The target is a C1q domain-containing protein from Coprococcus, possibly a single domain of it.

Target sequence: MNNGAYNIAPSNSEFQGTDFSKKIFDNIGLVHNYDATNYKHTFTVPQDGIYLIHAYMNFQQGVAKQLSLYAKLERNNVEQSRQSKLIGPYNGADFMFLNEINAGDKIRFTVLQNSGSVIQVSGGCRLNIIRMGK

Starting minibinder sequence: DEEDEEEALRELRFLLRRLRTKDATARERARTLARFFERSRHDEHIKERVFRLLQDGGFDFYFVEEDD

Modelled complex:
């Protein structure tokens, strides 16, 4: 796939590789924004709450020696917290992010990898978010 | 099989109630919930049942599937 939104930069470059664009259902009201200059996808949360975030990201098999996934919570463009998961040499993983989130906060998903080459996000990625409470 | 599915869905309902209370054990049970999301990637019946359970439990939620 030759889609810039899915490409991962060479070693030591952090990218958000997927836009999670095929929305099946949303009654939270998340707003997805894409900054094409920086290849940056964000999801803005409209209401305070406790959120459970599950993501599955899948990558081209067998090329990365180390691959780190991050889910980040940002407030006023400053990272407030992150969750991370090291996968490698693997093609995909699920991870979970449970946090208190304020209205206007942004969630981002990034990838850092050390293969020396651009690696591709494979199909089948998922993003599942549940607002657990106020 | 269908009996295993029904038991799994009952456990999901129980977990969702506990997660609403900020119970310390809710984090441990969140791993089981991720497994249900993972199964829903491959099984439309499970996906529909998870969807209904979330609605019946009064949760707000956001689901996205990327094209294969």
């Amino acid at each position: 796939m030759n889609n810039g939104a899915y490409n991962i930069a060479p070693s030591n470059s952090e990218f958000q590789g997927t836009d999670f664009s095929k929305k099946i259902f949303d009654n939270i009201g998340l707003v997805h924004n894409y900054d094409a200059t920086n290849y940056k996808h964000t999801f803005t949360v409209p209401q305070d709450g406790i959120y459970l975030i599950h993501a599955y990201m899948n990558f081209q098999q067998g090329v990365a020696k180390q691959l780190s996934l991050y889910a980040k919570l940002e407030r006023n463009n400053v990272e407030q917290s992150r969750q991370s998961k090291l996968i490698g040499p693997y093609n995909g993983a699920d991870f979970m992010f449970l946090n208190e989130i304020n209205a206007g906060d942004k969630i981002r998903f990034t990838v850092l990898q050390n293969s020396g080459s651009v690696i591709q996000v494979s199909g089948g990625c998922r993003l599942n978010i549940i607002r657990m409470g106020k | 099989d269908e009996e295993d599915e029904e038991e799994a869905l009952r456990e999901l309902r129980f977990l969702l109630r506990r997660l609403r209370t900020k119970d310390a054990t809710a984090r441990e049970r969140a791993r089981t919930l991720a497994r249900f999301f993972e199964r829903s990637r491959h099984d439309e019946h499970i996906k529909e049942r998870v969807f209904r359970l979330l609605q019946d439990g009064g949760f707000d939620f956001y689901f996205v599937e990327e094209d294969d």

All structures and outcomes described here are computed predictions, and none has been checked by experiment.

The F59Y/F61L variant is predicted to bind about as well as the template, meaning the best design so far, here the starting sequence. The template has no reliable placement on the target. In the candidate, binder loop residue Tyr59 rests on target Ile130 and Met132. Leu61, in the binder's strand, lies against target Phe25 and Ile130 and hydrogen-bonds through its backbone to Asn27. These contacts bring no clear advantage, and neither replacement is kept.

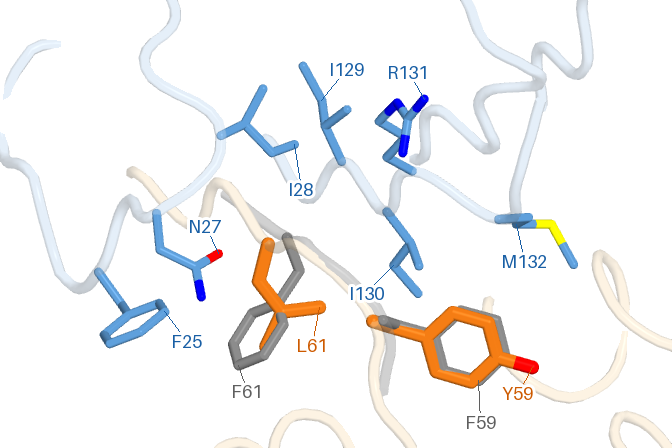
F61L and F59Y near target Phe25, Asn27, Ile130 and Met132, with old side chains in gray, new ones in orange and target residues in blue. In every panel, a dashed line is a polar contact in that particular model; the discussion ignores those that don't recur across predictions.

Upon F37Y and F59I, the complex is predicted to form less readily. The first adds a hydroxyl in the binder's second helix, and the second exchanges a loop aromatic for a branched aliphatic side chain. Neither design docks convincingly, so no contact explains the loss, and the template stands.

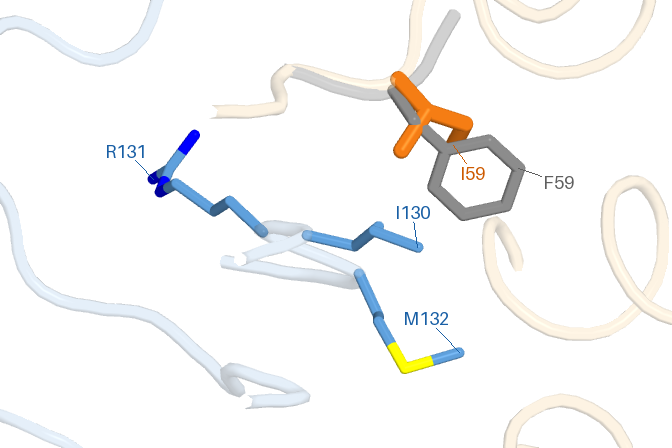
F59I with target Ile130, Arg131 and Met132.

For L16A with F59H, the prediction flags a possible affinity loss. Alanine removes nonpolar bulk from the binder's first helix, and histidine makes loop position 59 more polar. The binding mode remains unresolved, leaving the cause unknown. Both are discarded.

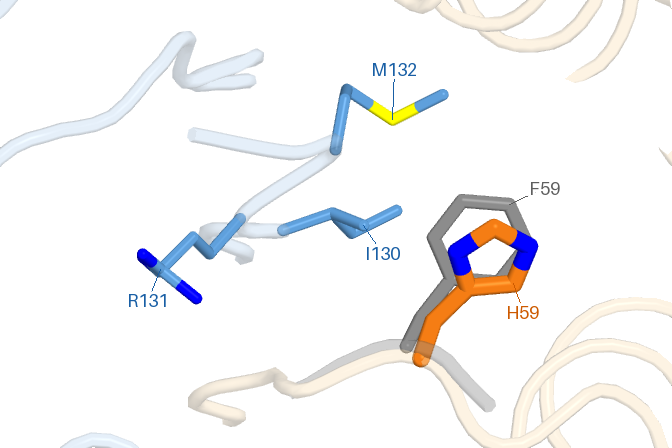
F59H beside target Ile130, Arg131 and Met132.

The computed affinity of the V64Y/E66D/D67E variant, set against the template, comes out roughly even. A large aromatic enters the binder's strand, and two acidic residues in the tail trade places without changing the charge. The candidate is no more convincingly docked than the template and is not adopted.

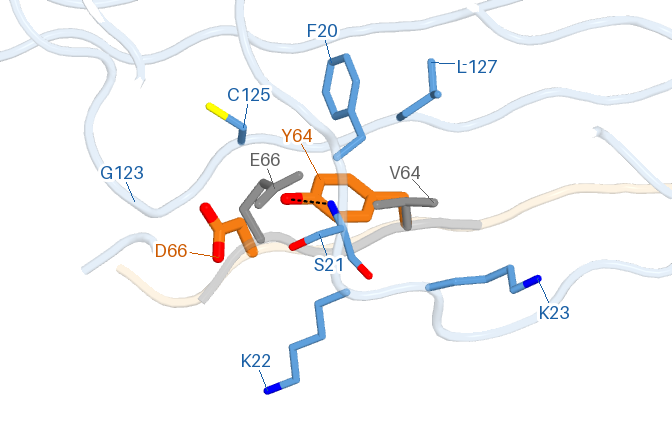
V64Y and E66D among target Phe20, Lys22, Lys23, Cys125 and Leu127.

With D60F and V64I, the binder is expected to underperform the template. The loop preceding its strand exchanges a carboxylate for an aromatic ring, and the strand gains a slightly larger branched residue. With no trustworthy complex to inspect, the loss cannot be assigned to either, and both are dropped.

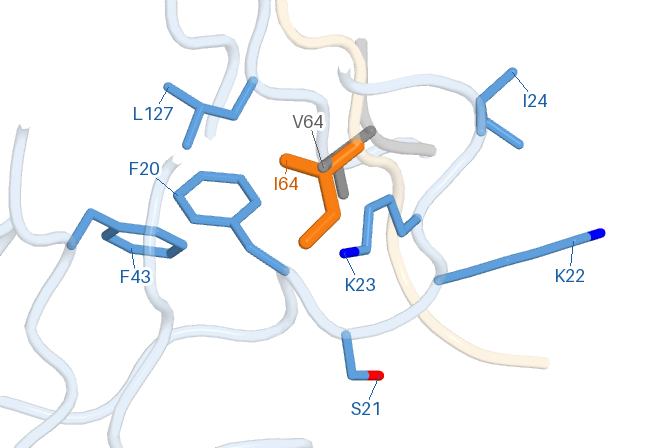
V64I with target Phe20, Lys23, Phe43 and Leu127.

Engineered into the template, A34Y and E66V leave predicted binding about the same. They place an aromatic in the binder's second helix and remove a charge from its tail, but yield no defined interface. The template is unchanged.

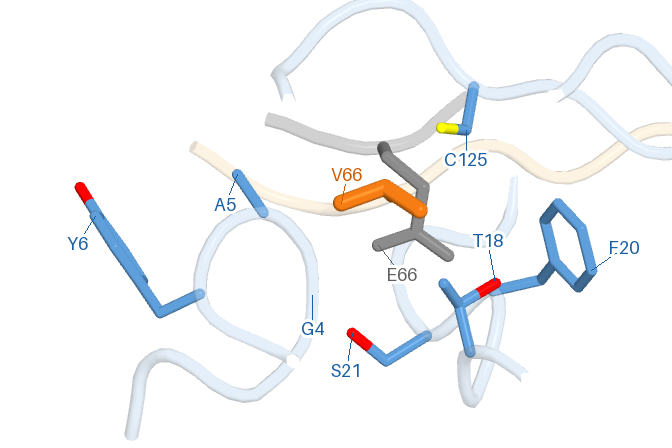
E66V near target Tyr6, Thr18, Phe20 and Cys125.

The E38A/F61M/E65M variant is modelled as a weaker binder than the template. It gives up acidic residues in the second helix and the strand, and a flexible methionine takes the place of the strand's Phe61. Docking is still too uncertain to supply a reason, and the candidate is set aside.

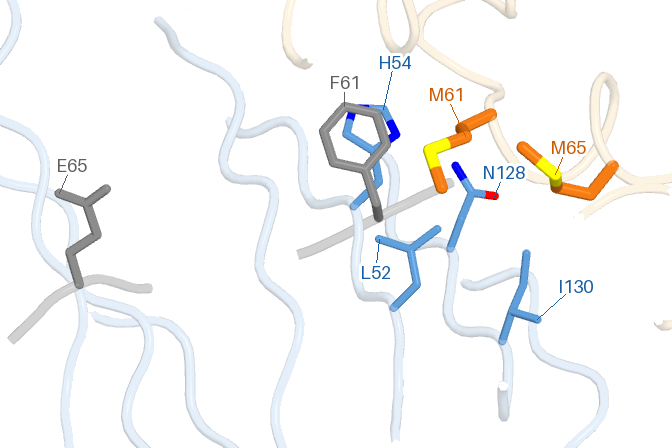
F61M and E65M near target Leu52, His54, Asn128 and Ile130, with the old binder laid onto the new pose.

Upon K22L and D68S, the complex is expected to form about as readily as before. Binder Leu22, in a loop, and Ser68, at the chain's end, make no lasting contact with the target in the candidate, which may be why removing these charges matters little. Neither is retained.

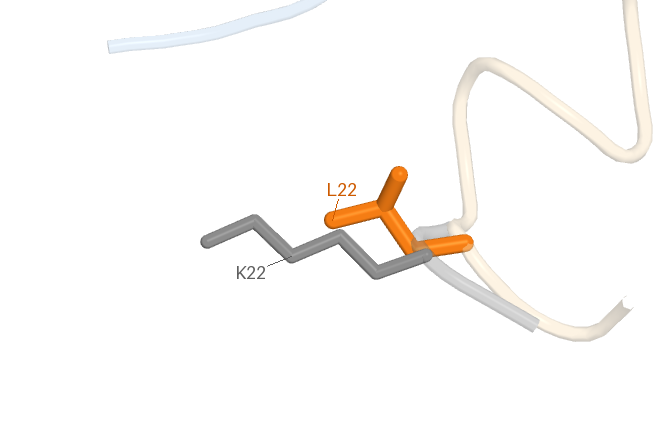
K22L with the old binder laid onto the new pose and no target residue near enough to draw.

F37R, L54M and E66Q together are flagged as probably neutral for predicted affinity. They add a positive charge to the binder's second helix, a more flexible side chain to the third and an uncharged amide to the tail. No dependable binding mode emerges, and the starting sequence remains the template.

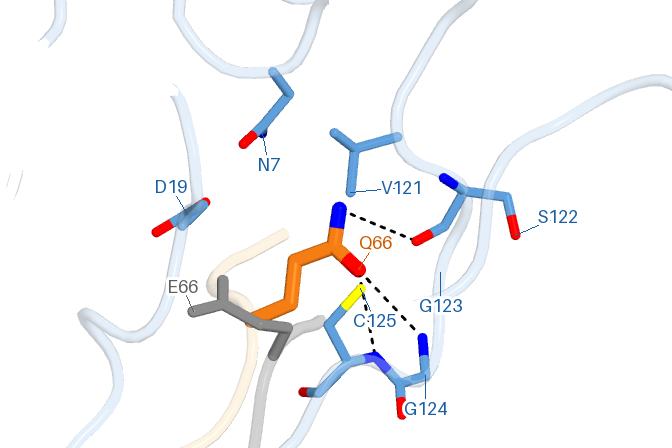
E66Q beside target Asp19, Gly123, Gly124 and Cys125.

The predicted affinity of the L54K/F59S/F63D variant falls behind that of the template. Hydrophobic residues in the binder's third helix, the following loop and the strand all become polar or charged. Lost nonpolar surface is a plausible cause, though no reliable structure confirms it. The replacements are discarded.

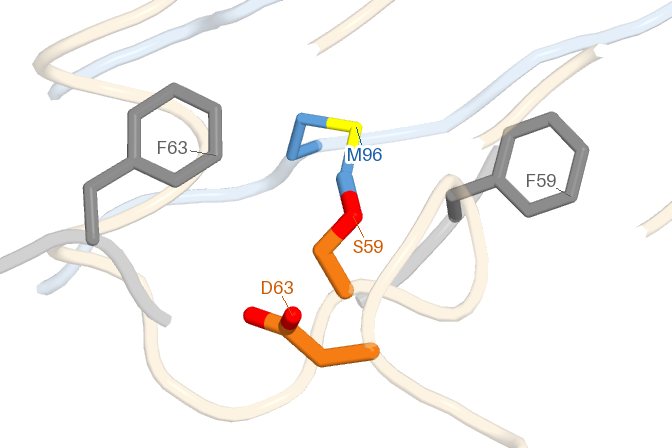
F63D and F59S with target Met96, the old binder being laid onto the new pose.

Carrying D60F, F61I and Y62F, the binder is predicted to perform worse than the template. The entry to its strand becomes more hydrophobic, yet its position on the target stays uncertain. Both candidates containing D60F have fared worse, but neither isolates it. The template stands.

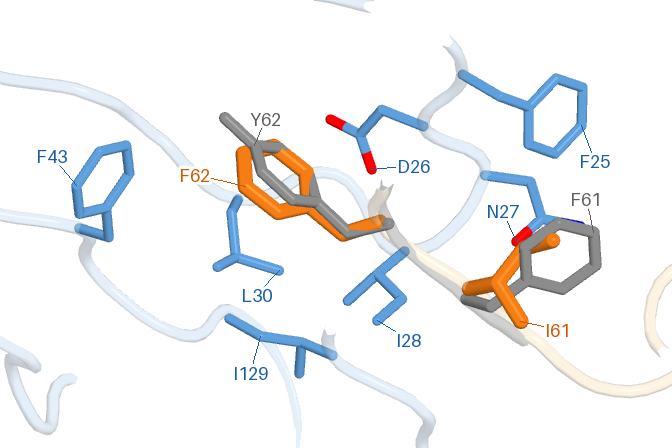
Y62F and F61I near target Phe25, Asp26, Leu30 and Ile129.

Introduced into the template, F61H and Y62V tighten predicted binding. Where there was no settled interface, the binder's strand now pairs with the target. Binder His61 lies against target Phe25 and Ile130, with backbone hydrogen bonds to Asn27. Binder Val62 contacts target Asp26, Ile28, Leu30 and Ile129, and pairs with the Ile129 backbone. Valine favors strand geometry and may fit this nonpolar site better than tyrosine. Leu61 made the same contacts as His61 earlier without a gain, so those contacts alone do not explain the result, and the two replacements are not tested separately. Both enter the template.

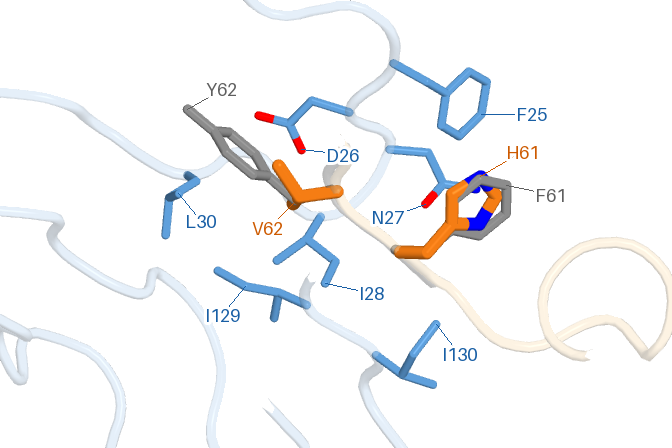
Y62V and F61H among target Phe25, Asn27, Ile28, Leu30, Ile129 and Ile130.

The F51L/F63E/E66S variant is predicted to be a stronger binder than this template. In the binder's third helix, Phe51 touched target Asn128 and Ile130, whereas Leu51 touches His54 and Asn128. Binder Glu63 keeps the backbone bonds to target Ile24 and Phe25 but gives up the ring's contacts with Arg126 and Asn128. Binder Ser66 loses the glutamate's contacts with target Met1, Gly123 and Gly124, retains backbone pairing with Cys125 and adds a side-chain hydrogen bond to that backbone. Binder Ala26 and Ala30 also leave target Met132.

With so much contact lost, the gain has no obvious structural explanation, although the strand pairing evidently needs no aromatic at position 63. All three replacements are carried forward.

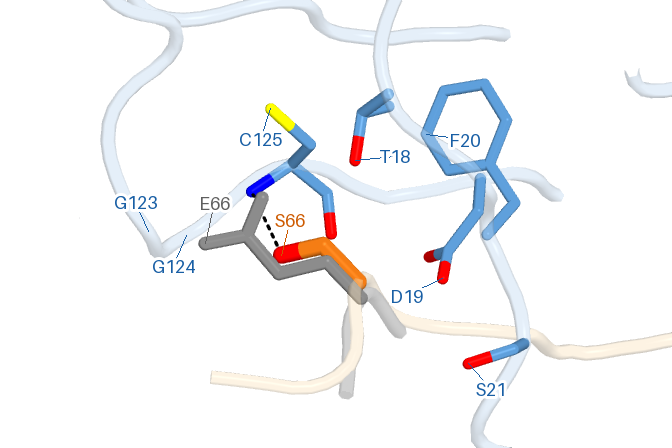
E66S near target Asp19, Gly123, Gly124 and Cys125.

Upon D60P and E63D, the complex is predicted to form far less readily. In the template, binder Asp60 hydrogen-bonds to target Asn27 and pairs with the Arg131 backbone, while Glu63 pairs with Ile24 and Phe25. The candidate no longer docks reliably. Proline has neither a backbone NH nor a polar side chain, and aspartate is a poorer strand former than glutamate, so either could disrupt the pairing. Both are rejected.

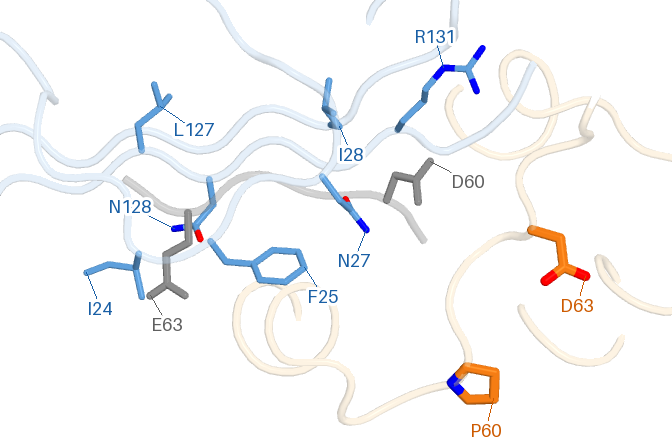
E63D and D60P near target Ile24, Phe25, Asn27 and Arg131, with the variant laid onto the earlier design's pose.

For A34L, S40R and V64F, the prediction flags a possible affinity gain. Ala34, in the binder's second helix, only grazed target Leu52, whereas Leu34 reaches across Leu52, Met96, Phe97 and Leu98. In the strand, Phe64 keeps valine's backbone pairing with target Leu127 and its contacts with Phe20 and Lys23. It trades Ser21 and Lys22 for the nonpolar Leu30, Phe43 and Leu127. Binder loop position 40 stays clear of the target as either serine or arginine.

Elsewhere, binder Glu38 gains a salt bridge to target Lys85, binder Arg31 bonds to the Leu98 backbone, and binder Glu44 moves away from the like-charged Asp94. The salt bridge from binder Glu48 to target Arg126 is lost, as is the contact of binder Val62 with Ile28. Better filling of the two hydrophobic patches probably underlies the gain, though no replacement is isolated. This candidate becomes the template.

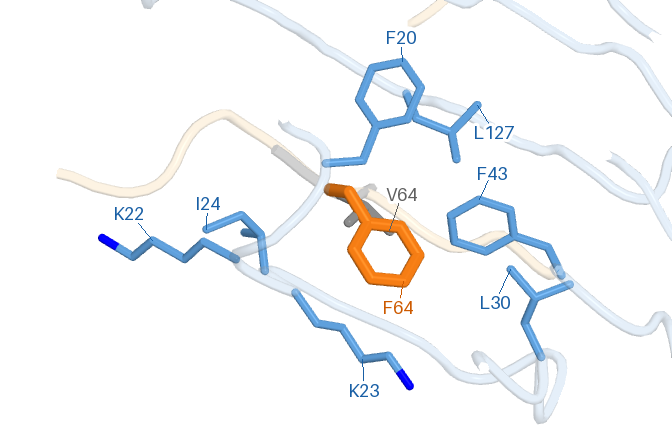
V64F among target Phe20, Lys23, Leu30, Phe43 and Leu127.

The computed affinity of the E65S/D67S variant comes out ahead of the template's. Binder Ser65 forfeits the glutamate's salt bridge with target Lys22, but preserves backbone pairing with Ser21 and Lys22 and lies against Ile24 and Arg126. Binder Asp67 bonded only to target Ser21, whereas Ser67 also hydrogen-bonds to Asp19. Neighboring Ser66 now touches Asp19 too, while losing its side-chain bond to the Cys125 backbone. A less acidic tail may approach this aspartate more easily, with a hydroxyl able to donate a hydrogen bond to it. Both serines are kept.

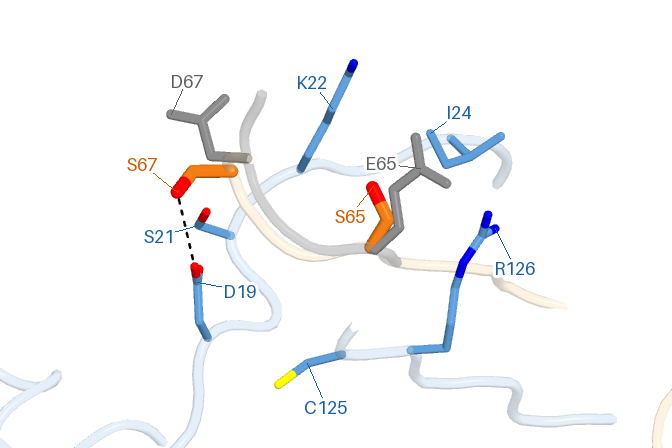
E65S and D67S near target Asp19, Ser21, Lys22, Ile24 and Arg126.

With L33I, Q55R and F64I, the binder is expected to underperform the template. Leu33, in its second helix, had no persistent contact, while Ile33 meets target Leu52 and Met132. In its third helix, Arg55 hydrogen-bonds to target Asn128, which glutamine only brushed. Binder Ala26 also gains target Ile50, Met132 and Gly133. However, Ile64 loses target Lys22 and Leu30 while picking up Ser21, and binder Leu34 withdraws from Leu52, Phe97 and Leu98. Poorer packing at both hydrophobic patches may outweigh the additions. The template is retained.

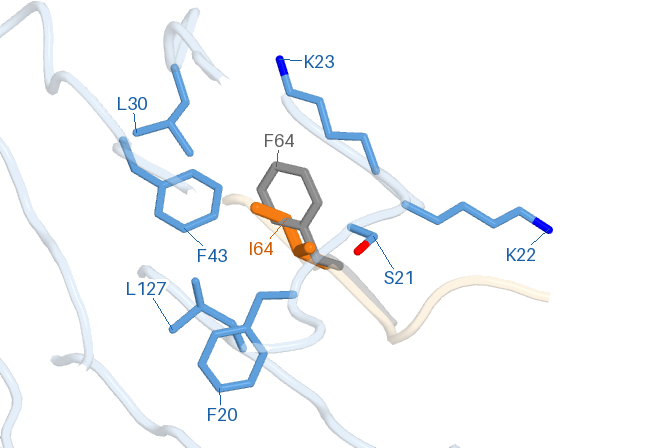
F64I with target Phe20, Lys22, Leu30, Phe43 and Leu127.

Engineered into the template, Q55R and F64I greatly loosen predicted binding. Binder Arg55 again bonds to target Asn128, and Ile64 keeps its backbone pairing but now misses Phe43 as well as Lys22 and Leu30. Binder Leu34, Glu38 and His42 lose their packing against target Phe97, Met96 and Tyr56, respectively. New contacts from binder Val62 to target Ile28 and from binder Asp68 to Lys22, the latter a salt bridge, do not compensate.

Isoleucine probably underfills the site that phenylalanine occupied, although a cost from Arg55 cannot be excluded. The preceding candidate differs only by L33I, which therefore appears to soften the loss in this background. Neither Q55R nor F64I is kept.

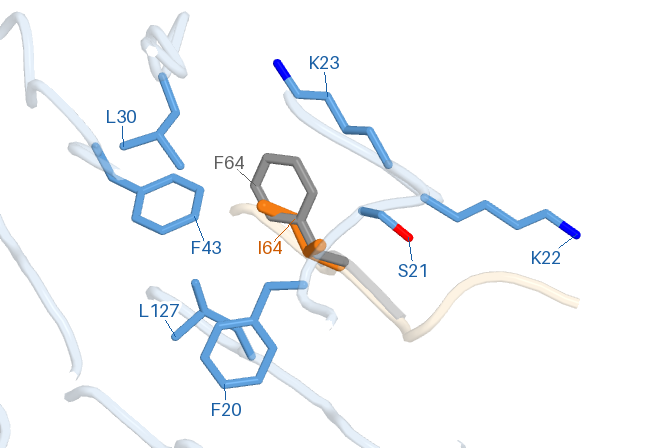
F64I near target Phe20, Lys23, Leu30, Phe43 and Leu127.

The best design overall is the E65S/D67S candidate, which carries A34L, S40R, F51L, F61H, Y62V, F63E, V64F, E65S, E66S and D67S. It is predicted to bind far better than the starting design, through a confidently modelled interface.

Final sequence: DEEDEEEALRELRFLLRRLRTKDATARERARTLLRFFERRRHDEHIKERVLRLLQDGGFDHVEFSSSD

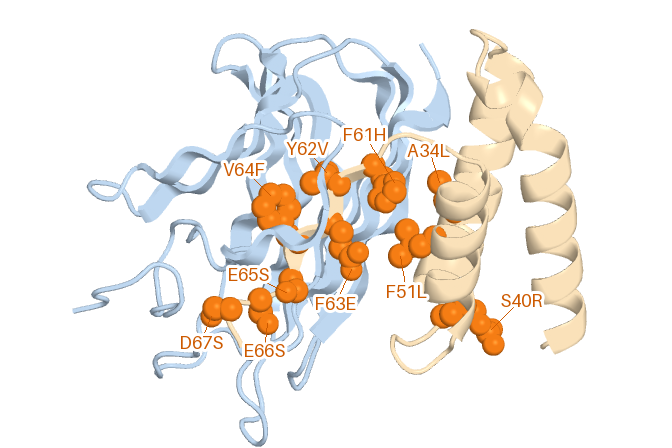
The final complex, with the target in pale blue, the binder in pale orange and side chains that differ from the start as orange spheres.

For this target, the predictions favor a binder whose residues 60 to 67 form an extended segment, hydrogen-bonded through its backbone to target residues between Asp19 and Asn27 on one side and between Cys125 and Arg131 on the other. The preferred side chains are a compact valine at 62 against target Leu30 and Ile129, and a larger phenylalanine at 64 against Phe20, Leu30, Phe43 and Leu127. Binder Asp60 and His61 engage target Asn27, position 63 accepts glutamate, and small neutral serines at 65 to 67 suit the approach to target Asp19.

The helices are favored to cover the adjoining nonpolar surface, with binder Leu34 on target Leu52 and Met96 to Leu98, Val50 and Leu51 on Met96, and Leu54 and loop residue Phe59 on Ile130 and Met132. Complementary charges complete the interface: binder Arg27 with target Glu100, Glu38 with Lys85, and Lys47 with Asp94.

The predictions disfavor proline at 60 combined with aspartate at 63, and isoleucine at 64 combined with arginine at 55. Every candidate that put phenylalanine at 60, or a nonaromatic residue or histidine at 59, also fared worse. Because replacements were always made in groups, these preferences are firmer for the combinations than for any single residue.